The starting design is a nanobody set against an IPExxxVDY family protein from Flavobacteriaceae.

Target: MAAIYKINEDFYDESFIVIALHTTLEDYALVYGLNDTIKARFVRARKNFNLAENKSFPFFEWDDQFHDMYWVLVSNHSSEQQQILNNDLFQNEATYTKPRLIPEYKDVDYLLKIETDKEFDTSKLIKNILMLPRVMAAYEISTDKLKSKNNLIF

Starting nanobody: EVKLVESGGGLVQPGGSLRLSCAASGFTVSKGLTAWYRQTPGKQRDLVADIKSSGSTNYGDSVKGRFTISRDNTKNTVYLQMNSLKPEDTAVYYCTAIYEVFRGPNIWLKSWGQGTQVTVSS

Predicted structure:
């Protein structure tokens, strides 16, 4: 396990890079593809990330000690469903939805978080990820304007 | 917007050759990455070859030395020259493009063509 760096608590945040992924791949298949394509070593975390009751998110992590980088691949869909009741007077049926880790990006399937203080070629990474046939789109999310940024602090 | 049209597939005897073409519109082939994938029924799409904006190429192990990817920037077209064809090369061949969109930095999309059938009779 890599050493944990304690950052000054005067609210001077380290920046991290977030890449949105749109794909039909299940998380294990995506991880296998990533480990092969970008020579990563993502492994399943022992526990899900628990944001709140009924908001649990599977994730994989890669502690790249050689480059001093920490990577997280996390599902944007909770592993648990949340029941939503229909208020239609003629149809009183429950509907179910999965809460999002980042609700303002509800259509994103996975988020790739990269913690580093080095310059990083995000464009090259994105193009390599898109070589996976079932990854259809990838892009960097600006964390400065992300309302749910704190949901990505593990 | 981005459109990829594959052509040049068909029926060929083992040991024969085919040349596939991928005509692109809405995307400049010298500005991004173009690749050929192939798919047999019930299986995932496998990488056959790719060509990057730099002109650098890469090949799948099963086709290395037999297939050649190239491009013609004046026709905005990418080619796959397939030589020494084998029955196991029988598949639907798809062209794909990976390109950056002008809605902000580092936004990349992928588009697929409709595919062209290659059949190598045993």

All structures and binding effects here are computed predictions, not measurements. Residues are numbered sequentially along each chain, not by an antibody scheme.

The binder's CDR3 loop runs beside a target strand, pairing backbones with target M136 and A138 while reaching toward the neighbouring helix. Binder L33, L47, D50 and I98 gather around target M131 on that helix, and framework residues Y37, R45 and W112 meet target P133 in the loop between helix and strand. Each step changes the running best, initially this design.

The first swap is D50->F in CDR2, where the aspartate rests against target M131. It is predicted to impair binding severely and is dropped. No reliable pose emerges, so the cause is uncertain, but a phenyl ring may be too bulky here, even beside a greasy methionine.

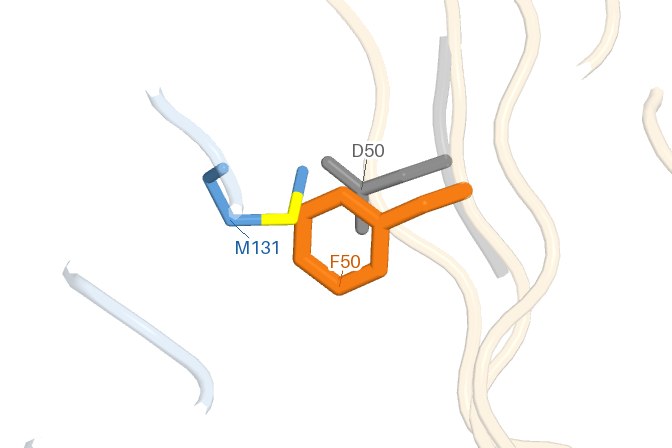
D50->F beside target M131, with the old side chain gray, the new one orange and the target blue. Throughout, dashed lines are the polar contacts of just the one model drawn; the text follows the consensus of the predictions, so the two can differ.

I107->L alters a CDR3 residue that leans on target Y139. Predicted binding suffers, and isoleucine stays. The variant cannot be placed with confidence; since the two side chains are the same size, the position of the branch probably matters.

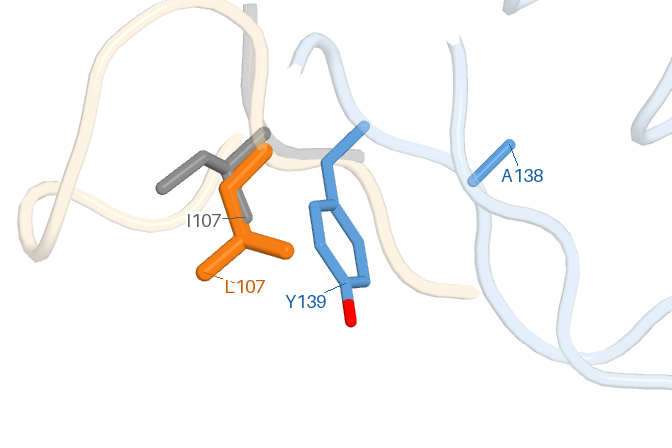
I107->L near target A138 and Y139.

K110->W replaces a CDR3 lysine that hydrogen-bonds to the backbone of target L130, L132, P133 and V135, touches P133 and M136, and pairs backbones with M136. The swap is predicted to impair binding greatly and is discarded. The pose is uncertain, but lysine's ammonium group likely suits the carbonyl oxygens exposed where the helix ends, an arrangement tryptophan cannot copy.

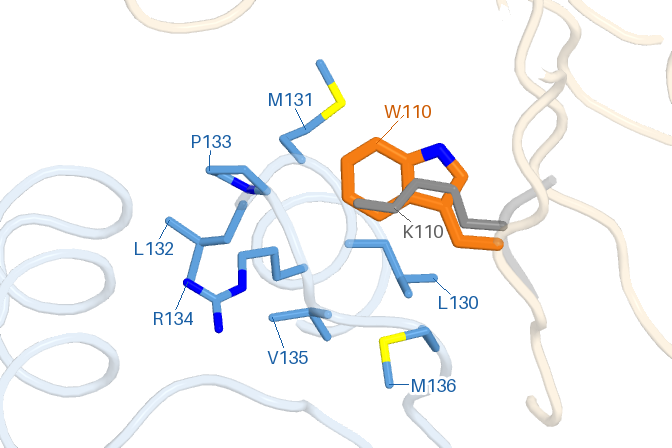
K110->W beside target L130 through M136.

In CDR1, L33->R changes a leucine lying against target M131. This is predicted to improve binding and becomes the running best. Arginine keeps the M131 contact and adds a hydrogen bond to target N128, suggesting that its long stem stands in for leucine while its tip finds a polar partner.

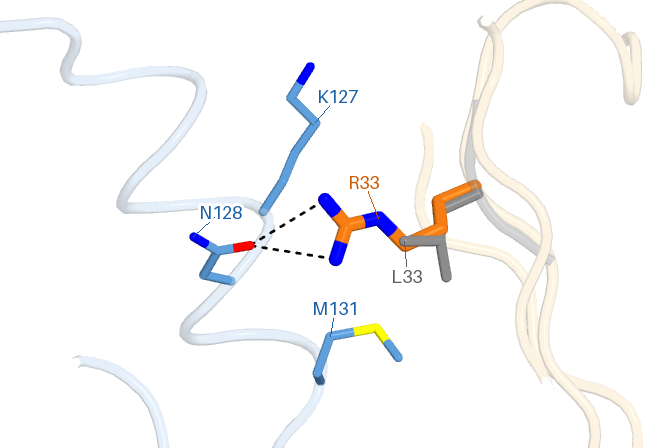
L33->R with target K127, N128 and M131.

W108->N swaps the CDR3 tryptophan that covers target I126, K127 and L130 and pairs backbones with A138. Modelled binding is greatly impaired, so tryptophan remains. No dependable pose results. Asparagine could in principle make the same backbone bond, which points to the missing ring as the likely cost.

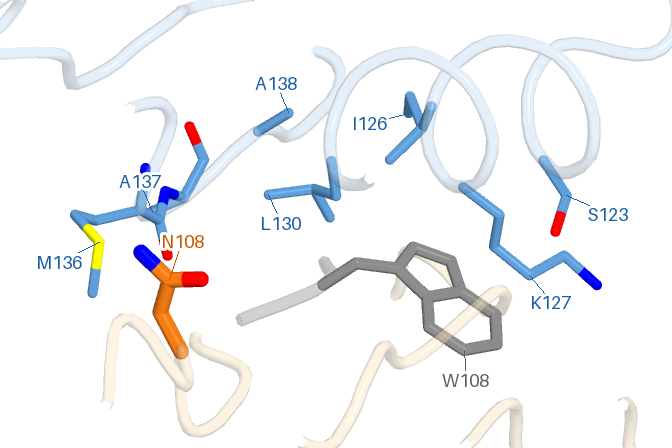
W108->N laid onto the earlier pose, near target I126, K127, L130 and A138.

Next door, L109->I reshapes the side chain touching target A137. The swap is predicted to impair binding and is not kept. Isoleucine still reaches A137, but binder K110 loses its side-on contact with target M136, and binder N106 loses a hydrogen bond to target E140 present in the running best. Branching closer to the backbone may nudge the loop out of position.

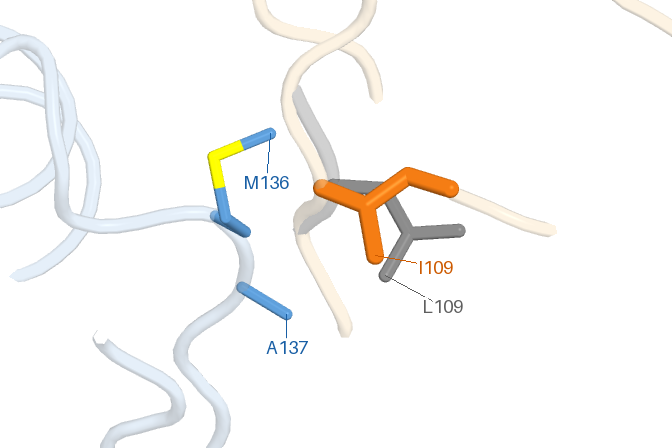
L109->I beside target M136 and A137.

I98->V trims one carbon from a CDR3 residue nestled against target L130 and M131. Predicted binding falls sharply, and isoleucine is retained. With no trustworthy pose to inspect, one can only infer that this hydrophobic patch needs the longer reach.

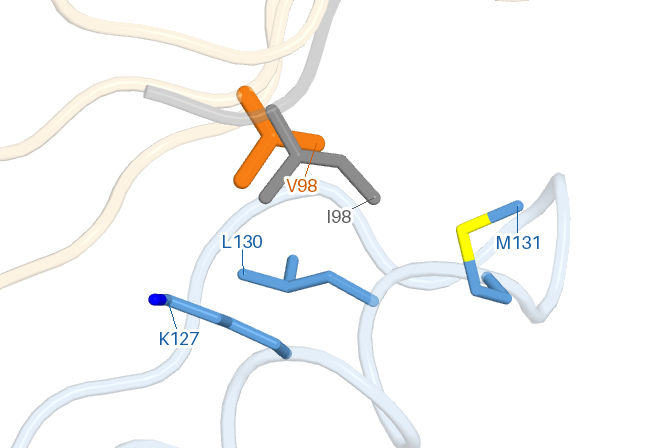
I98->V with target K127, L130 and M131.

The next step pairs N106->D with L109->R in CDR3. The asparagine touches target S123 and I126 and hydrogen-bonds to E140, while the leucine meets A137. Together the swaps are predicted to impair binding severely, and both are dropped. The pose is unresolved. Aspartate might repel target E140, or arginine might suit the small nonpolar A137 poorly, but the effects cannot be separated.

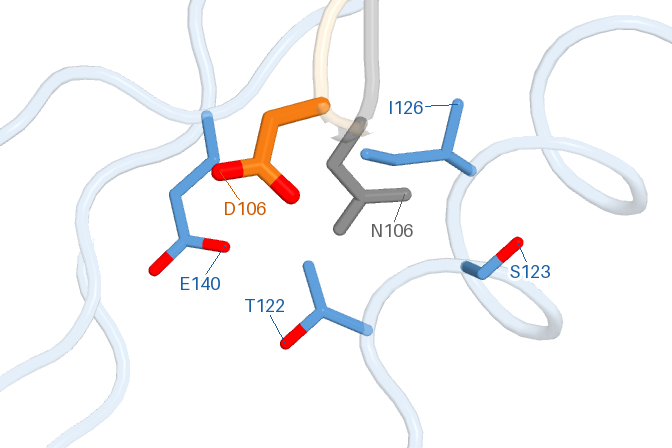
N106->D laid onto the earlier pose, near target S123, I126 and E140.

R33->Y comes with W108->Q, changing both the arginine at target N128 and M131 and the tryptophan over I126, K127 and L130. Computed binding is far weaker, and neither is kept. There is no reliable placement. The earlier asparagine at 108 suggests that losing tryptophan could suffice, leaving tyrosine's effect unknown.

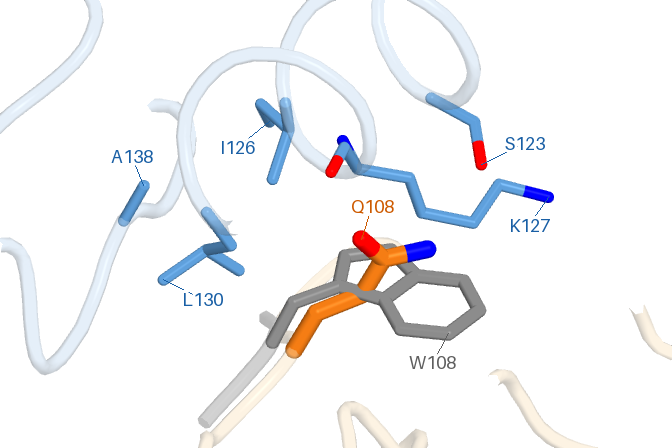
W108->Q laid onto the earlier pose, near target I126, K127, L130 and A138.

N106->Y puts a ring in place of the asparagine that contacts target S123, I126 and E140. Binding is predicted to improve, and Y106 joins R33 in the running best. Yet tyrosine only grazes target Y139, the asparagine's contacts are gone, and binder K110 no longer rests against target M136. These contacts do not explain the gain.

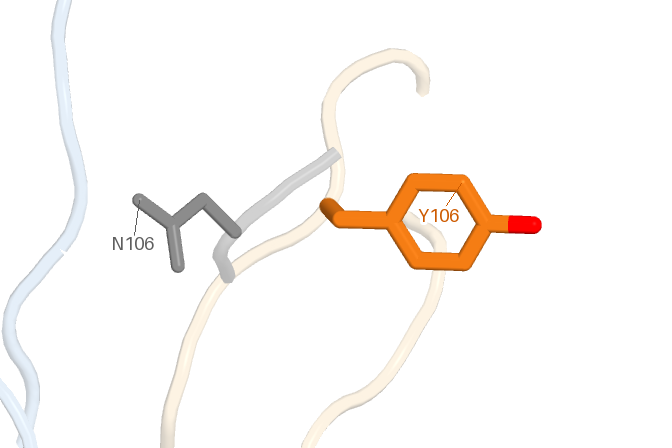
N106->Y, with the old binder laid onto the new pose and no target residue close enough to draw.

R33->Q and P105->L arrive together. The arginine now touches target K127 and M131 and bonds to N128, whereas the CDR3 proline has no steady partner. The pair is predicted to improve binding, and both are carried forward. Glutamine merely brushes K127 and M131, and binder I98 loses M131, but L105 settles against target Y139. That hydrophobic contact, or release from proline's rigidity, may outweigh the losses, though neither swap can be credited alone.

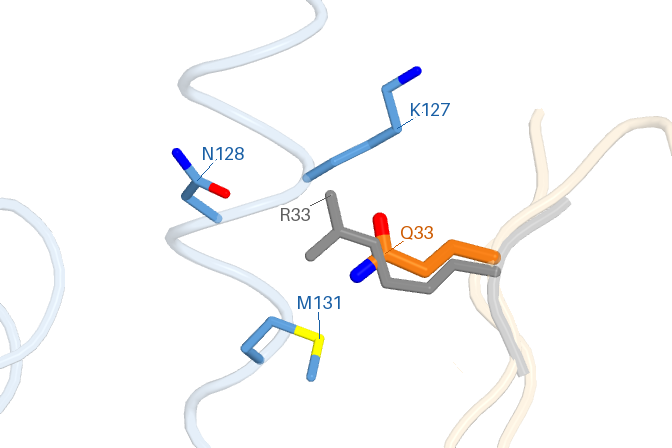
R33->Q with target K127, N128 and M131.

L105->Y then exchanges the leucine on target Y139 for an aromatic residue. Predicted binding is essentially unchanged, so leucine stays. Tyrosine also meets Y139, and binder I98 regains target M131. Apparently either side chain can supply the surface needed here.

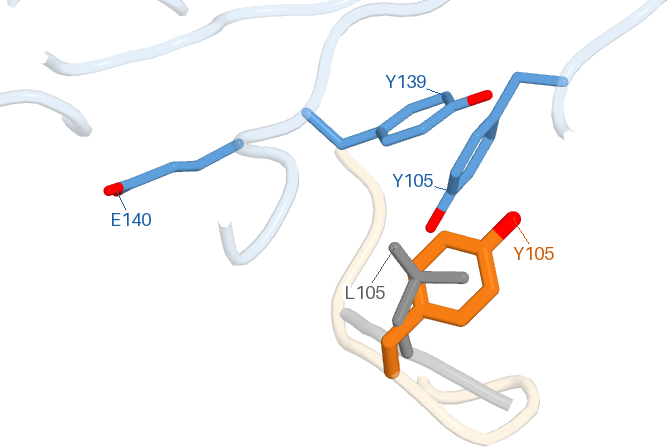
Binder L105->Y near the target's own Y105, Y139 and E140.

I98->K introduces a charge where isoleucine contacts target L130. It is predicted to impair binding greatly and is set aside. No pose is convincing; burying an ammonium group against nonpolar side chains is probably costly.

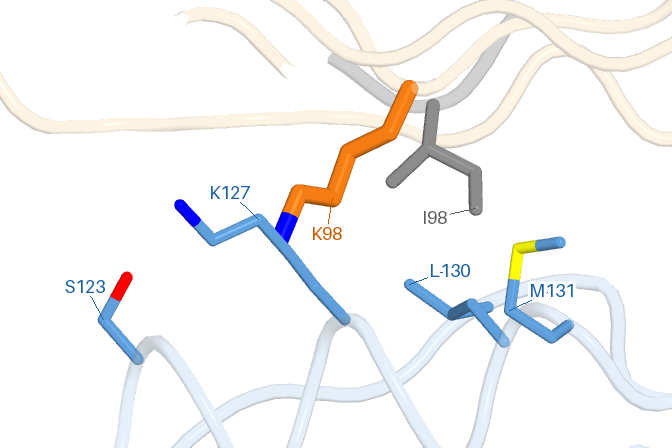
I98->K laid onto the earlier pose, near target K127, L130 and M131.

Y106->N and K110->P replace the tyrosine grazing target Y139 and the lysine bonded to the target's loop and strand. Modelled binding drops steeply, leaving the running best unchanged. The pose is uncertain, but proline lacks both lysine's charged tip and the backbone NH used in strand pairing. Undoing the earlier swap at 106 may add to the loss.

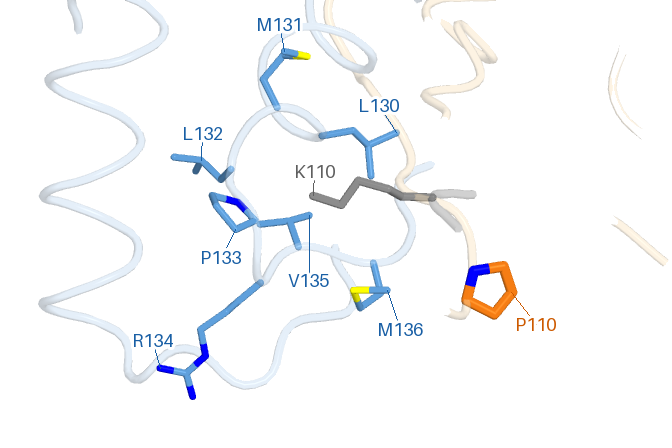
K110->P laid onto the earlier pose, beside target L130 through M136.

Y106->R is combined with W108->Y. The old tyrosine skims target Y139, while the tryptophan lies on I126 and K127 and pairs with A138. This step is predicted to impair binding severely and is rejected. It yields no secure pose. A smaller aromatic ring may not substitute for tryptophan, although the arginine could also be responsible.

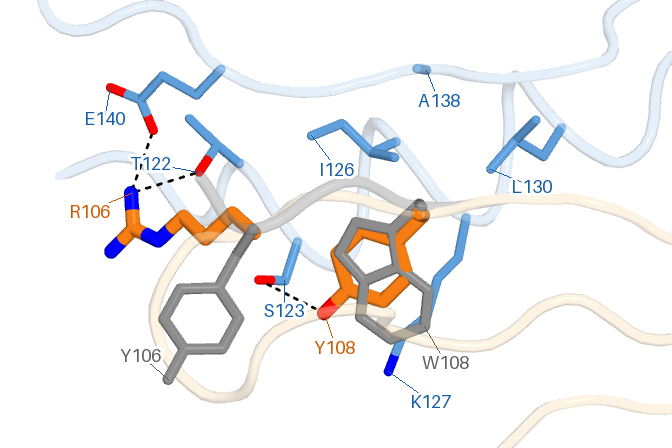
W108->Y and Y106->R near target S123, I126, K127, L130, A138 and E140.

K110->A shortens the lysine that bonds to the backbone of target L130, L132, P133 and V135. Predicted binding is heavily impaired, and lysine remains. The variant has no reliable pose. Since small alanine fares poorly just as bulky tryptophan does, the lost hydrogen bonds are a likelier cause than crowding alone.

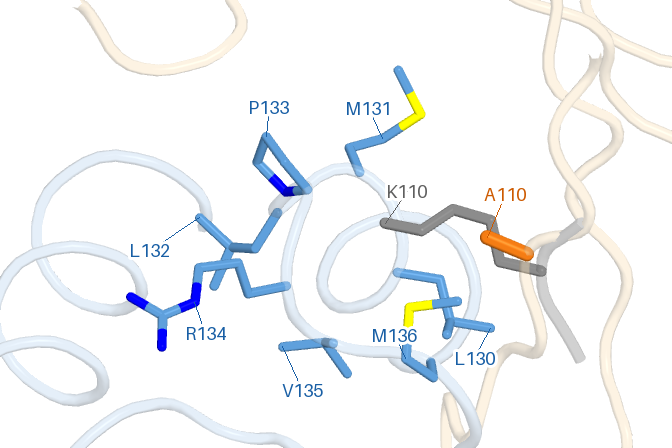
K110->A laid onto the earlier pose, beside target L130 through M136.

I98->R places arginine at the isoleucine's contact with target L130. The prediction is a large loss of binding, so the swap is dropped. Placement is again doubtful, but together with valine and lysine, this suggests that the site needs both hydrophobicity and a close fit.

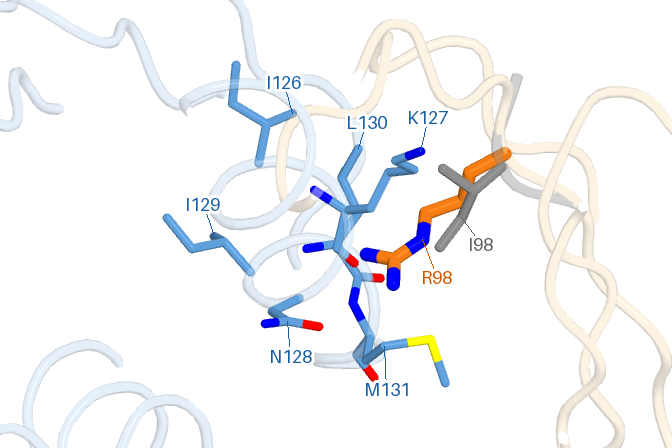
I98->R laid onto the earlier pose, beside target I126 through M131.

The overall best carries L33->Q, P105->L and N106->Y relative to the start. It is predicted to bind far better, with a confidently modelled interface.

Final nanobody: EVKLVESGGGLVQPGGSLRLSCAASGFTVSKGQTAWYRQTPGKQRDLVADIKSSGSTNYGDSVKGRFTISRDNTKNTVYLQMNSLKPEDTAVYYCTAIYEVFRGLYIWLKSWGQGTQVTVSS

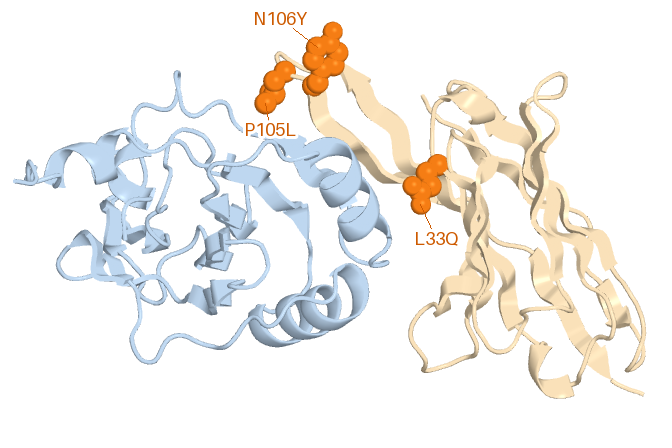
The whole final complex, with the target pale blue, the binder pale orange and side chains that differ from the start as orange spheres.

The predictions favor a binder whose CDR3 pairs with the target strand at M136 and A138 and presents three particular side chains: K110 for the backbone at the helix end, W108 for the helix face at target I126 and K127, and I98 for target L130. Binder I107 and L109 supply hydrophobic contacts to target Y139 and A137, each preferred over its isomer. Binder Y37, R45, L47, D50 and W112 surround target M131 and P133, though only D50 among them is varied.

The room for change lies at binder positions 33, 105 and 106: a long polar residue at 33, leucine or tyrosine at 105 against target Y139, and tyrosine at 106 for reasons that remain unclear. The predictions argue against a bulky ring at 50, a shorter or positively charged residue at 98, giving up tryptophan at 108, and removing the lysine at 110.